User: What surface does this nanobody cover on its target, an archaeal PIN-like protein of the DUF5615 family?

Target: MTVKFFLDENIPNSSVKALRDMGYEVEHARTAGFKGSSDDEIAKYAKEQKAILVSRDLDFGNILWYPEGSHHGVLIIRLPYDYTADQITKKLKEFVEKIEVENLVGHITILELGRYRMREI

Starting nanobody: QVQLVESGGGLVQAGDSLRLSCAASGRTSSIIGSGWFRQALGKEREFVAVIDLKGIDTYYTDSVKGRFTISRDNAKNTVYLQMNSLKPEDTAVYYCARSSSWYENGVFYASEVDYWGQGTQVTVSS

Modelled complex:
């Protein structure tokens, strides 16, 4: 079963091509008509599409604000602010290559510099 | 809940080999790091080896490098520790450990372990 990704505005456009080259269906908020949309609109759309929401916004991982059922799974990118788009895309590609991507469904996953972790919703 | 069961411990002579197994059951979908710790009598539990979910990255404490090999069989939800050229200083209770965290530098902190097995005794006589 192929996992689908939905990338928030704060994720580089180069990540779209990188993930598509790996065989995944990918949408980006900017090209899917969600430029400037609220976090709630983004989460709702990603859930409706059964897509993993990829974002740099820690609020999507806050269970008080986004409880069980608010999304299909979220991958939060917590890399240093001075990382370039290419560095972020490379890190995301490396991460997706190393994990069982199907396990992102139903989880809050945090990718940090030198570390990642998963929590069931 | 994840439950871990170790097996394969025992009493052996220096130079012998043993293979430890750690079978996992329950909800394992958030487990991304698996490994082994050991605790000798009167000492603190120490890191031995860790393997990532896909078996791509493995790391070992220095005293076991070249002698121990960690591996996994994901179809059986089982992680193995092949221990060759055993020495008396390898005598310890060996604990299977699983974590929902992964450190890319190979560090596997006991404080980050989410699930521990019951332990299996390995005794190496001189």
């Amino acid at each position: 079963m192929t996992v689908k990704f939905f990338l928030d505005e704060n994720i580089p456009n180069s990540s779209v091509k990188a993930l598509r080259d790996m065989g995944y269906e990918v949408e980006h908020a900017r090209t899917a008509g969600f430029k400037g949309s609220s976090d709630d609109e983004i989460a709702k759309y990603a859930k409706e599409q059964k897509a993993i929401l990829v974002s740099r916004d820690l609020d999507f991982g806050n269970i008080l604000w986004y409880p069980e059922g608010s999304h299909h799974g979220v991958l939060i990118i917590r890399l240093p602010y001075d990382y370039t788009a290419d560095q972020i895309t490379k890190k995301l590609k490396e991460f997706v290559e190393k994990i069982e991507v199907e396990n992102l469904v139903g989880h809050i996953t945090i990718l940090e510099l030198g570390r990642y972790r998963m929590r069931e919703i | 809940q994840v439950q871990l069961v170790e097996s394969g411990g025992g009493l052996v002579q220096a130079g012998d080999s043993l293979r430890l197994s750690c079978a996992a059951s329950g909800r394992t979908s958030s487990i991304i790091g698996s490994g082994w710790f050991r605790q000798a009598l009167g000492k603190e539990r120490e890191f031995v080896a860790v393997i990532d979910l896909k078996g791509i990255d493995t790391y070992y404490t220095d005293s076991v490098k070249g002698r121990f090999t960690i591996s996994r069989d994901n179809a059986k939800n089982t992680v193995y520790l092949q221990m060759n050229s055993l020495k008396p200083e390898d005598t310890a209770v060996y604990y299977c450990a699983r974590s929902s965290s992964w450190y890319e530098n190979g560090v596997f902190y006991a404080s980050e372990v989410d699930y521990w097995g019951q332990g299996t005794q390995v005794t190496v006589s001189s």

Advisor: It covers a strand near the target's C-terminus, around R115 to E120, and the neighboring helix and loop around K98. Its CDR3 loop pairs with that strand through backbone hydrogen bonds, flanked by CDR1 and CDR2. All structures and binding effects here come from calculation rather than experiment. Numbering runs sequentially along each chain, without an antibody scheme.

User: Each design is compared with the parent sequence, the best so far. What does the nanobody replacement S101→T do?

Advisor: It outperforms the start in silico and is carried forward. In CDR3, serine only grazes target R115, Y116 and R117. Threonine rests against R117, probably helped by its extra methyl group.

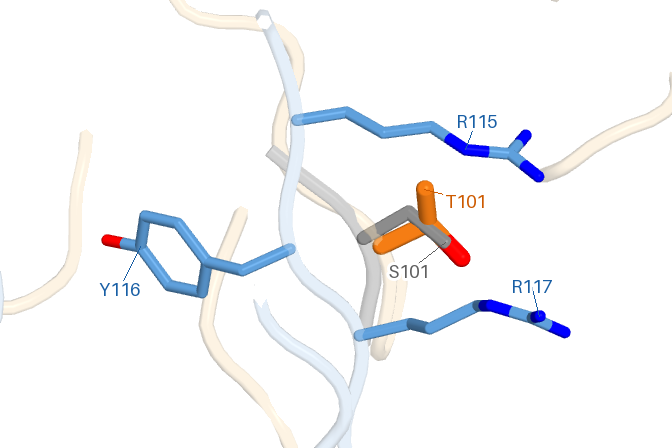
S101→T beside target R115, Y116 and R117, with the old side chain gray, the new one orange and target residues blue. Throughout, dashed lines are the polar contacts of just the one model drawn; the text counts only contacts that most of the models share.

User: And W102→D, next door?

Advisor: The calculation strongly disfavors it, so tryptophan stays. W102 lies against target Y116 and pairs with its backbone, whereas the aspartate design has no reliable modelled placement. A small, charged group is presumably a poor substitute for that ring.

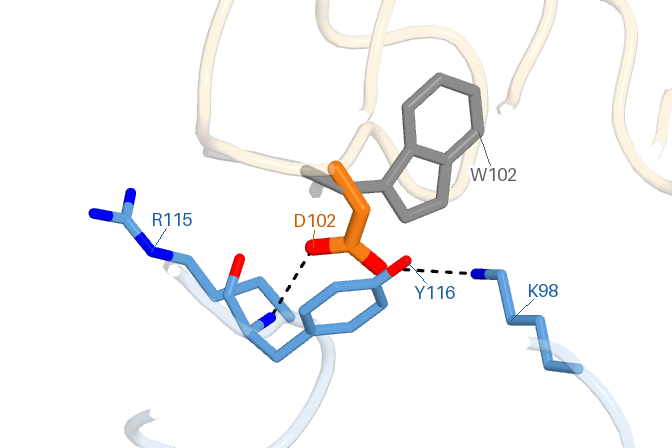
W102→D with target K98, R115 and Y116.

User: What about W102→F?

Advisor: This is predicted to be helpful and joins the parent sequence. Phenylalanine preserves both the backbone pairing and the packing with target Y116. Elsewhere, binder I32 reaches target R117 and binder E104 gains a salt bridge to target K98, so the smaller ring may let the loops settle better.

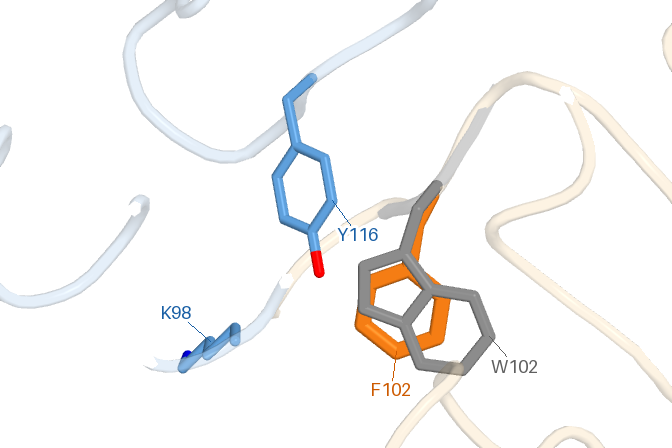
W102→F with target K98 and Y116.

User: How do I32→F and S100→P fare together?

Advisor: They underperform in silico and are dropped. In CDR1, F32 adds target T109 to isoleucine's contacts with Y116, R117 and M118. In CDR3, P100 still pairs with the backbone of target M118 but lacks serine's additional hydrogen bond to it. Binder S29 and S30 also lose hydrogen bonds. Neither replacement can be blamed individually.

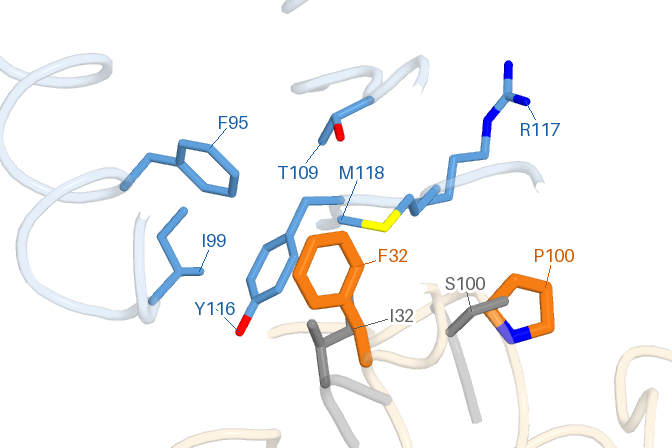
I32→F and S100→P with target residues including T109, Y116, R117 and M118.

User: What happens with N105→S?

Advisor: It is predicted to be harmless but no improvement, so asparagine stays. Neither side chain at this CDR3 position makes lasting contact with the target.

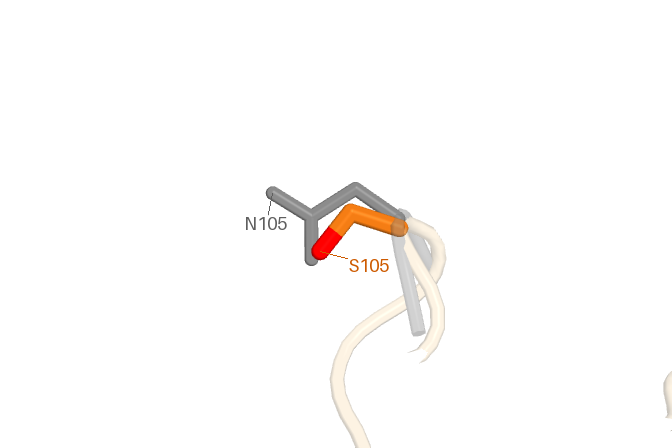
N105→S, with no target residue near enough to draw.

User: And E104→F?

Advisor: The calculation favors it, and it is kept. Glutamate forms salt bridges with target K91 and K98. Phenylalanine gives those up, retains the backbone bond to G114, and nestles among target F95, K98, L111, G114, R115 and Y116. Filling this largely nonpolar pocket apparently outweighs the charge pairs. Binder S29 also trades its bond to target N103 for bonds to H107 and E120.

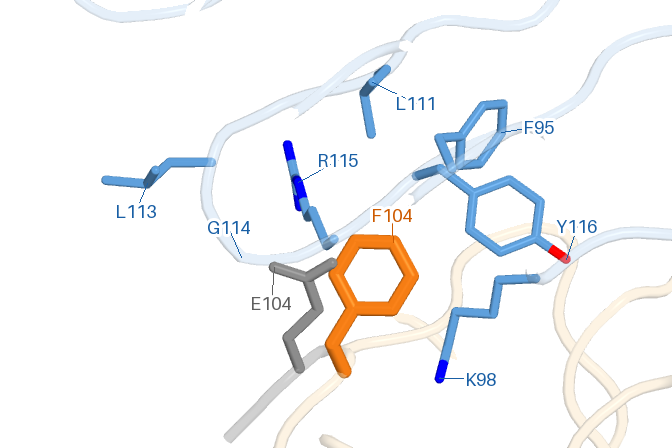
E104→F with target residues including F95, K98, L111, G114 and Y116.

User: What does I32→A do?

Advisor: It underperforms the parent sequence in silico and is set aside. Isoleucine spans target Y116, R117 and M118, while alanine reaches only Y116, and binder S29 loses its hydrogen bonds. A lone methyl group seems too small here.

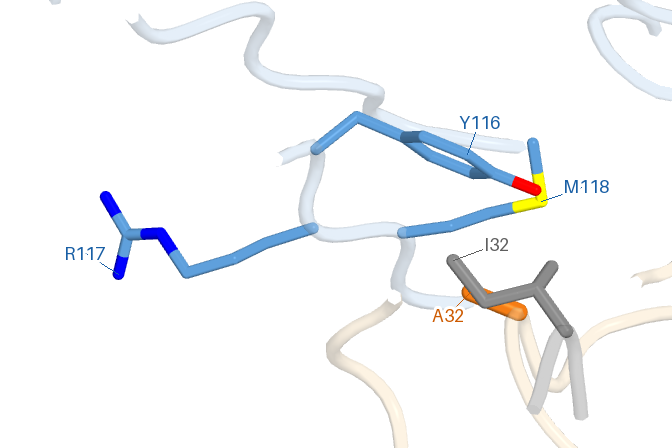
I32→A with target Y116, R117 and M118.

User: How about S29→H, also in CDR1?

Advisor: The replacement is predicted to be harmful, so serine remains. Serine hydrogen-bonds to target H107 and E120, but histidine only brushes them. Its ring may be too bulky for the same close approach.

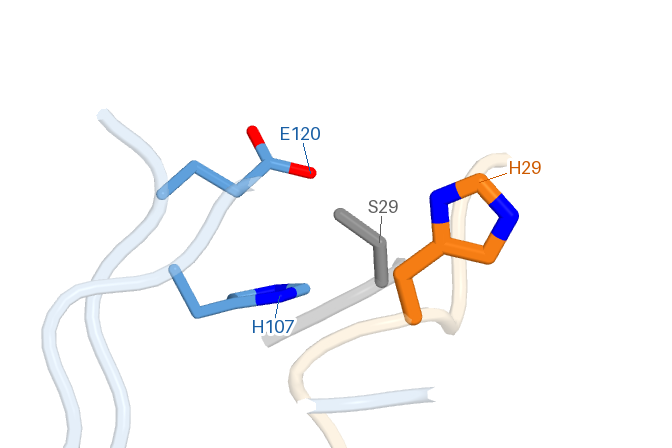
S29→H with target H107 and E120.

User: What comes of I56→T with S100→N?

Advisor: The pair outperforms the parent sequence in silico, and both carry forward. Position 56 in CDR2 has no stable target contact either way, and N100 pairs with the backbone of target M118 as serine does. Binder T101 gains contact with target R115, while binder K54 loses its contacts with K98 and I99. These shifts do not clearly explain the gain.

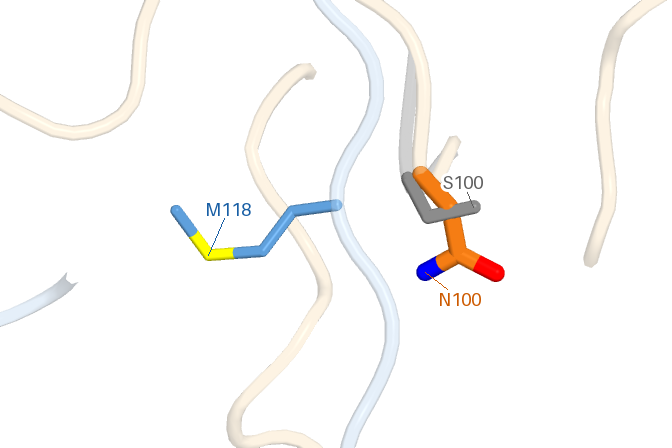
S100→N with target M118.

User: And I32→Y?

Advisor: It is strongly disfavored by the calculation, and isoleucine stays. Tyrosine touches target Y116 and M118 but not R117, and binder S29 and S30 lose hydrogen bonds to target H107 and E120, respectively. The large ring plausibly nudges CDR1 out of position.

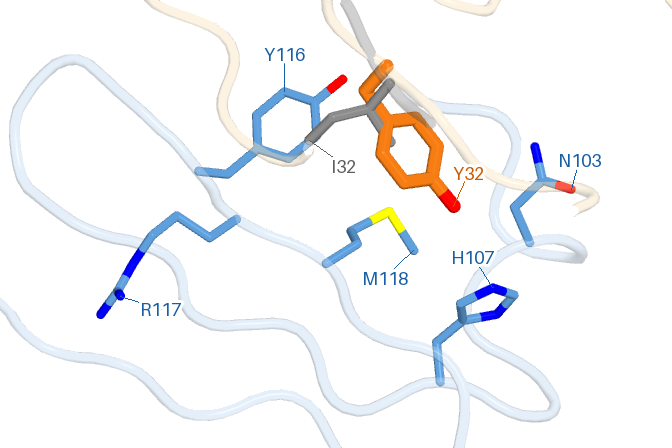
I32→Y with target N103, H107, Y116, R117 and M118.

User: What about R27→Y?

Advisor: In silico it underperforms, so it is not adopted. This CDR1 arginine forms a salt bridge with target E120, whereas tyrosine finds no lasting partner. Binder S29 and S30 lose hydrogen bonds too, suggesting that the charge pair helps anchor the loop.

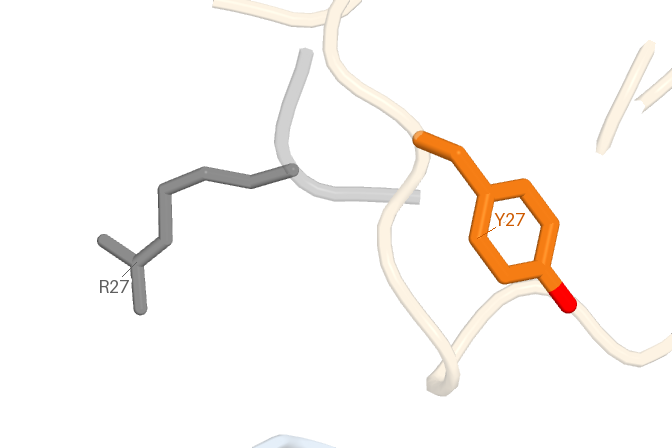
R27→Y, with the old binder superimposed on the new pose and no target residue near enough to draw.

User: Does G33→A change anything?

Advisor: The calculation is essentially indifferent, and the parent sequence stands. Neither glycine nor alanine at this CDR1 position engages the target.

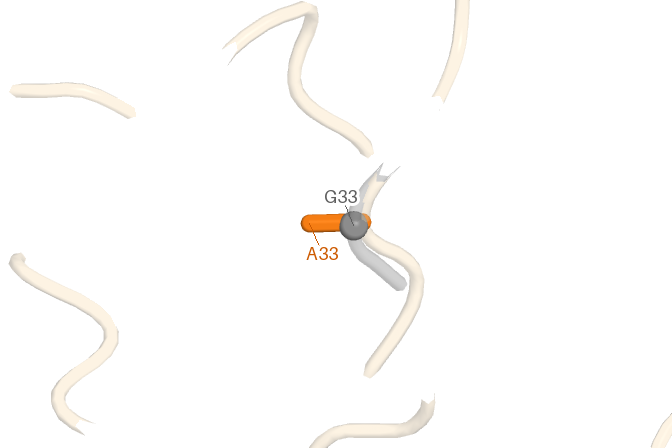
G33→A, with no target residue close enough to show.

User: How does a design with R27→G, S29→A, D57→N and F104→W do?

Advisor: It is predicted to be very harmful and is discarded. G27 loses the salt bridge to target E120, and N57 in CDR2 loses the one to target K98. A29 keeps a backbone bond to target H107 but has no hydroxyl for serine's other bonds. W104 touches the same pocket residues as phenylalanine. The lost polar contacts are a plausible cause, though no replacement is isolated.

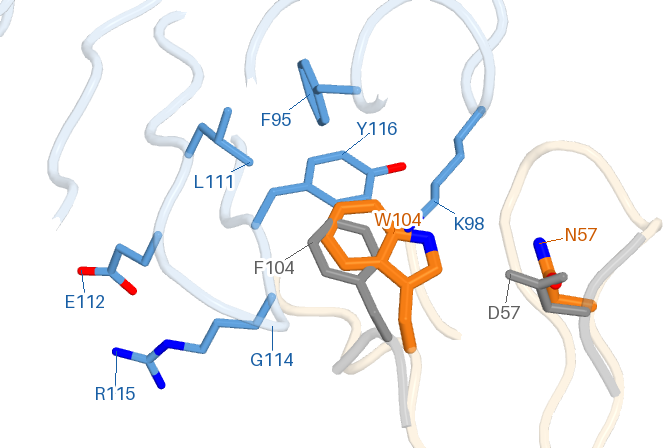
F104→W and D57→N with target residues including F95, K98, L111 and Y116.

User: And S30→T, I32→A, N100→D and F102→L together?

Advisor: This design underperforms badly in silico, so none is kept. T30 loses serine's bonds to target H107 and E120, and A32 again reaches only Y116. D100 and L102 preserve their backbone pairing, with leucine still against target Y116. I32→A is disfavored alone, but the others' shares are unknown.

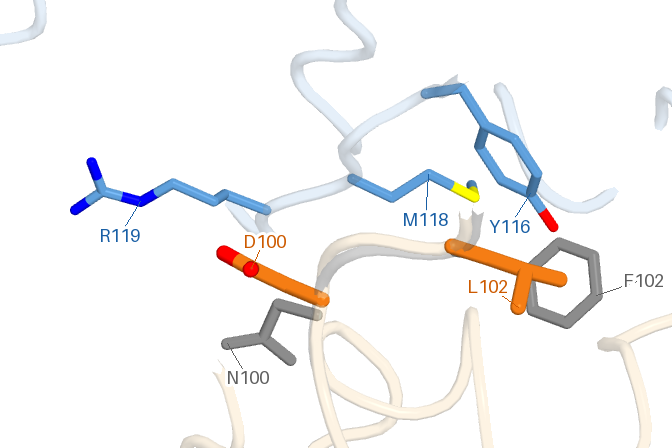
N100→D and F102→L with target Y116, M118 and R119.

User: What about L53→D with N100→D?

Advisor: The calculation disfavors them heavily, and both are dropped. In CDR2, leucine's packing against target N103 gives way to an aspartate hydrogen bond with Y116. D100 still pairs with target M118, while binder S30 loses its bond to H107. Placing extra negative charge at the interface may be costly, but either aspartate could be responsible.

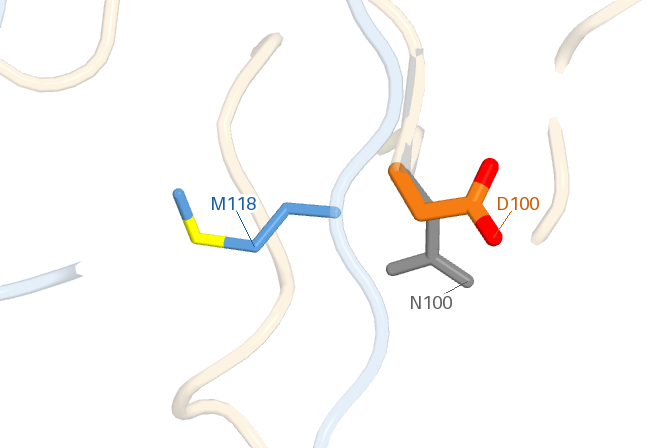
N100→D with target M118.

User: How do I32→V, G33→A, L53→Q and V107→T fare?

Advisor: Together they are predicted to be helpful and become part of the parent sequence. V32 holds target Y116 and M118, though not R117. Q53 hydrogen-bonds to target N103, which leucine merely leans on. Positions 33 and 107, the latter in CDR3, make no lasting target contact before or after. The new amide bond may contribute, but the gain belongs to the set.

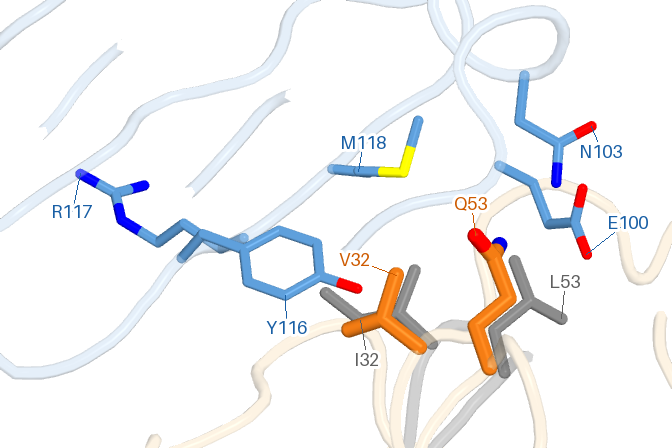
I32→V and L53→Q with target E100, N103, Y116, R117 and M118.

User: And F104→I?

Advisor: It underperforms by a wide margin in silico, so phenylalanine stays. Isoleucine keeps the backbone bond to target G114 and touches R115, but loses F95, K98, L111 and Y116. Being hydrophobic seems insufficient without the ring's reach.

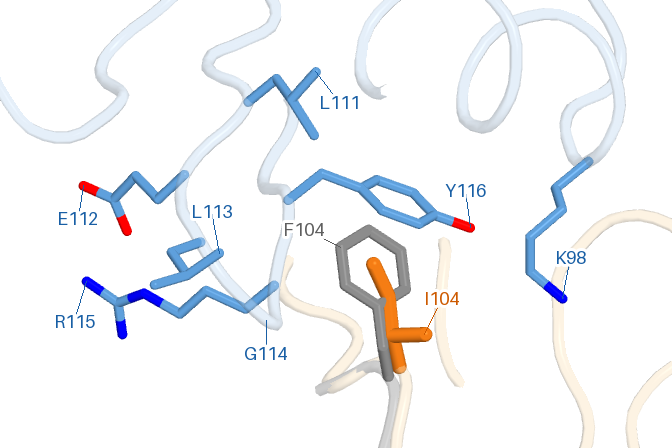
F104→I with target residues including K98, L111, G114, R115 and Y116.

User: Which design is best overall?

Advisor: It is the one combining I32→V, G33→A, L53→Q, I56→T, S100→N, S101→T, W102→F, E104→F and V107→T. It far outperforms the start in silico, and its interface is modelled with confidence.

Final nanobody: QVQLVESGGGLVQAGDSLRLSCAASGRTSSIVASGWFRQALGKEREFVAVIDQKGTDTYYTDSVKGRFTISRDNAKNTVYLQMNSLKPEDTAVYYCARSNTFYFNGTFYASEVDYWGQGTQVTVSS

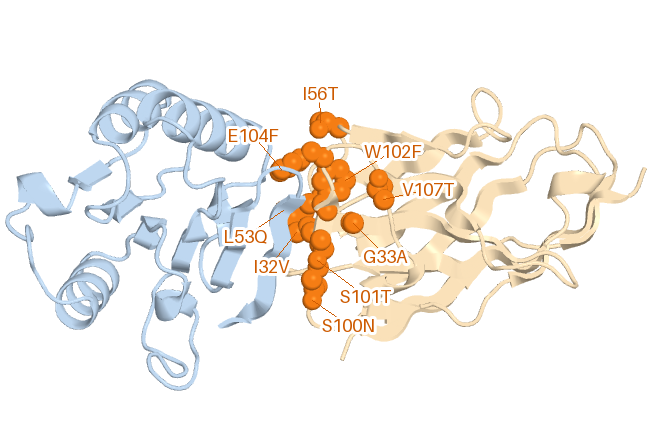
The final complex, with the target pale blue, the binder pale orange and side chains that differ from the start as orange spheres.

User: What does this target want from a binder?

Advisor: The predictions favor a CDR3 whose positions 100, 102 and 104 pair with the backbone of target M118, Y116 and G114. They favor phenylalanine at 104 to fill the pocket by target F95 and L111, phenylalanine at 102 against Y116, and threonine at 101 against R117. Binder Y103 and E112 add a hydrogen bond and a salt bridge to target R115, though neither is varied here.

In CDR1, they favor a modest, branched nonpolar residue at 32, serines at 29 and 30 for hydrogen bonding to target H107, and arginine at 27 opposite target E120. In CDR2, the best design offers glutamine at 53 to target N103 and aspartates at 52 and 57 to target K98, although their separate value is unresolved.

The predictions argue against aspartate at 102, isoleucine at 104, alanine or tyrosine at 32, histidine at 29, and giving up the arginine at 27. Aromatic residues at 32 and aspartates at 53 or 100 appear only in disfavored designs, so they too call for caution.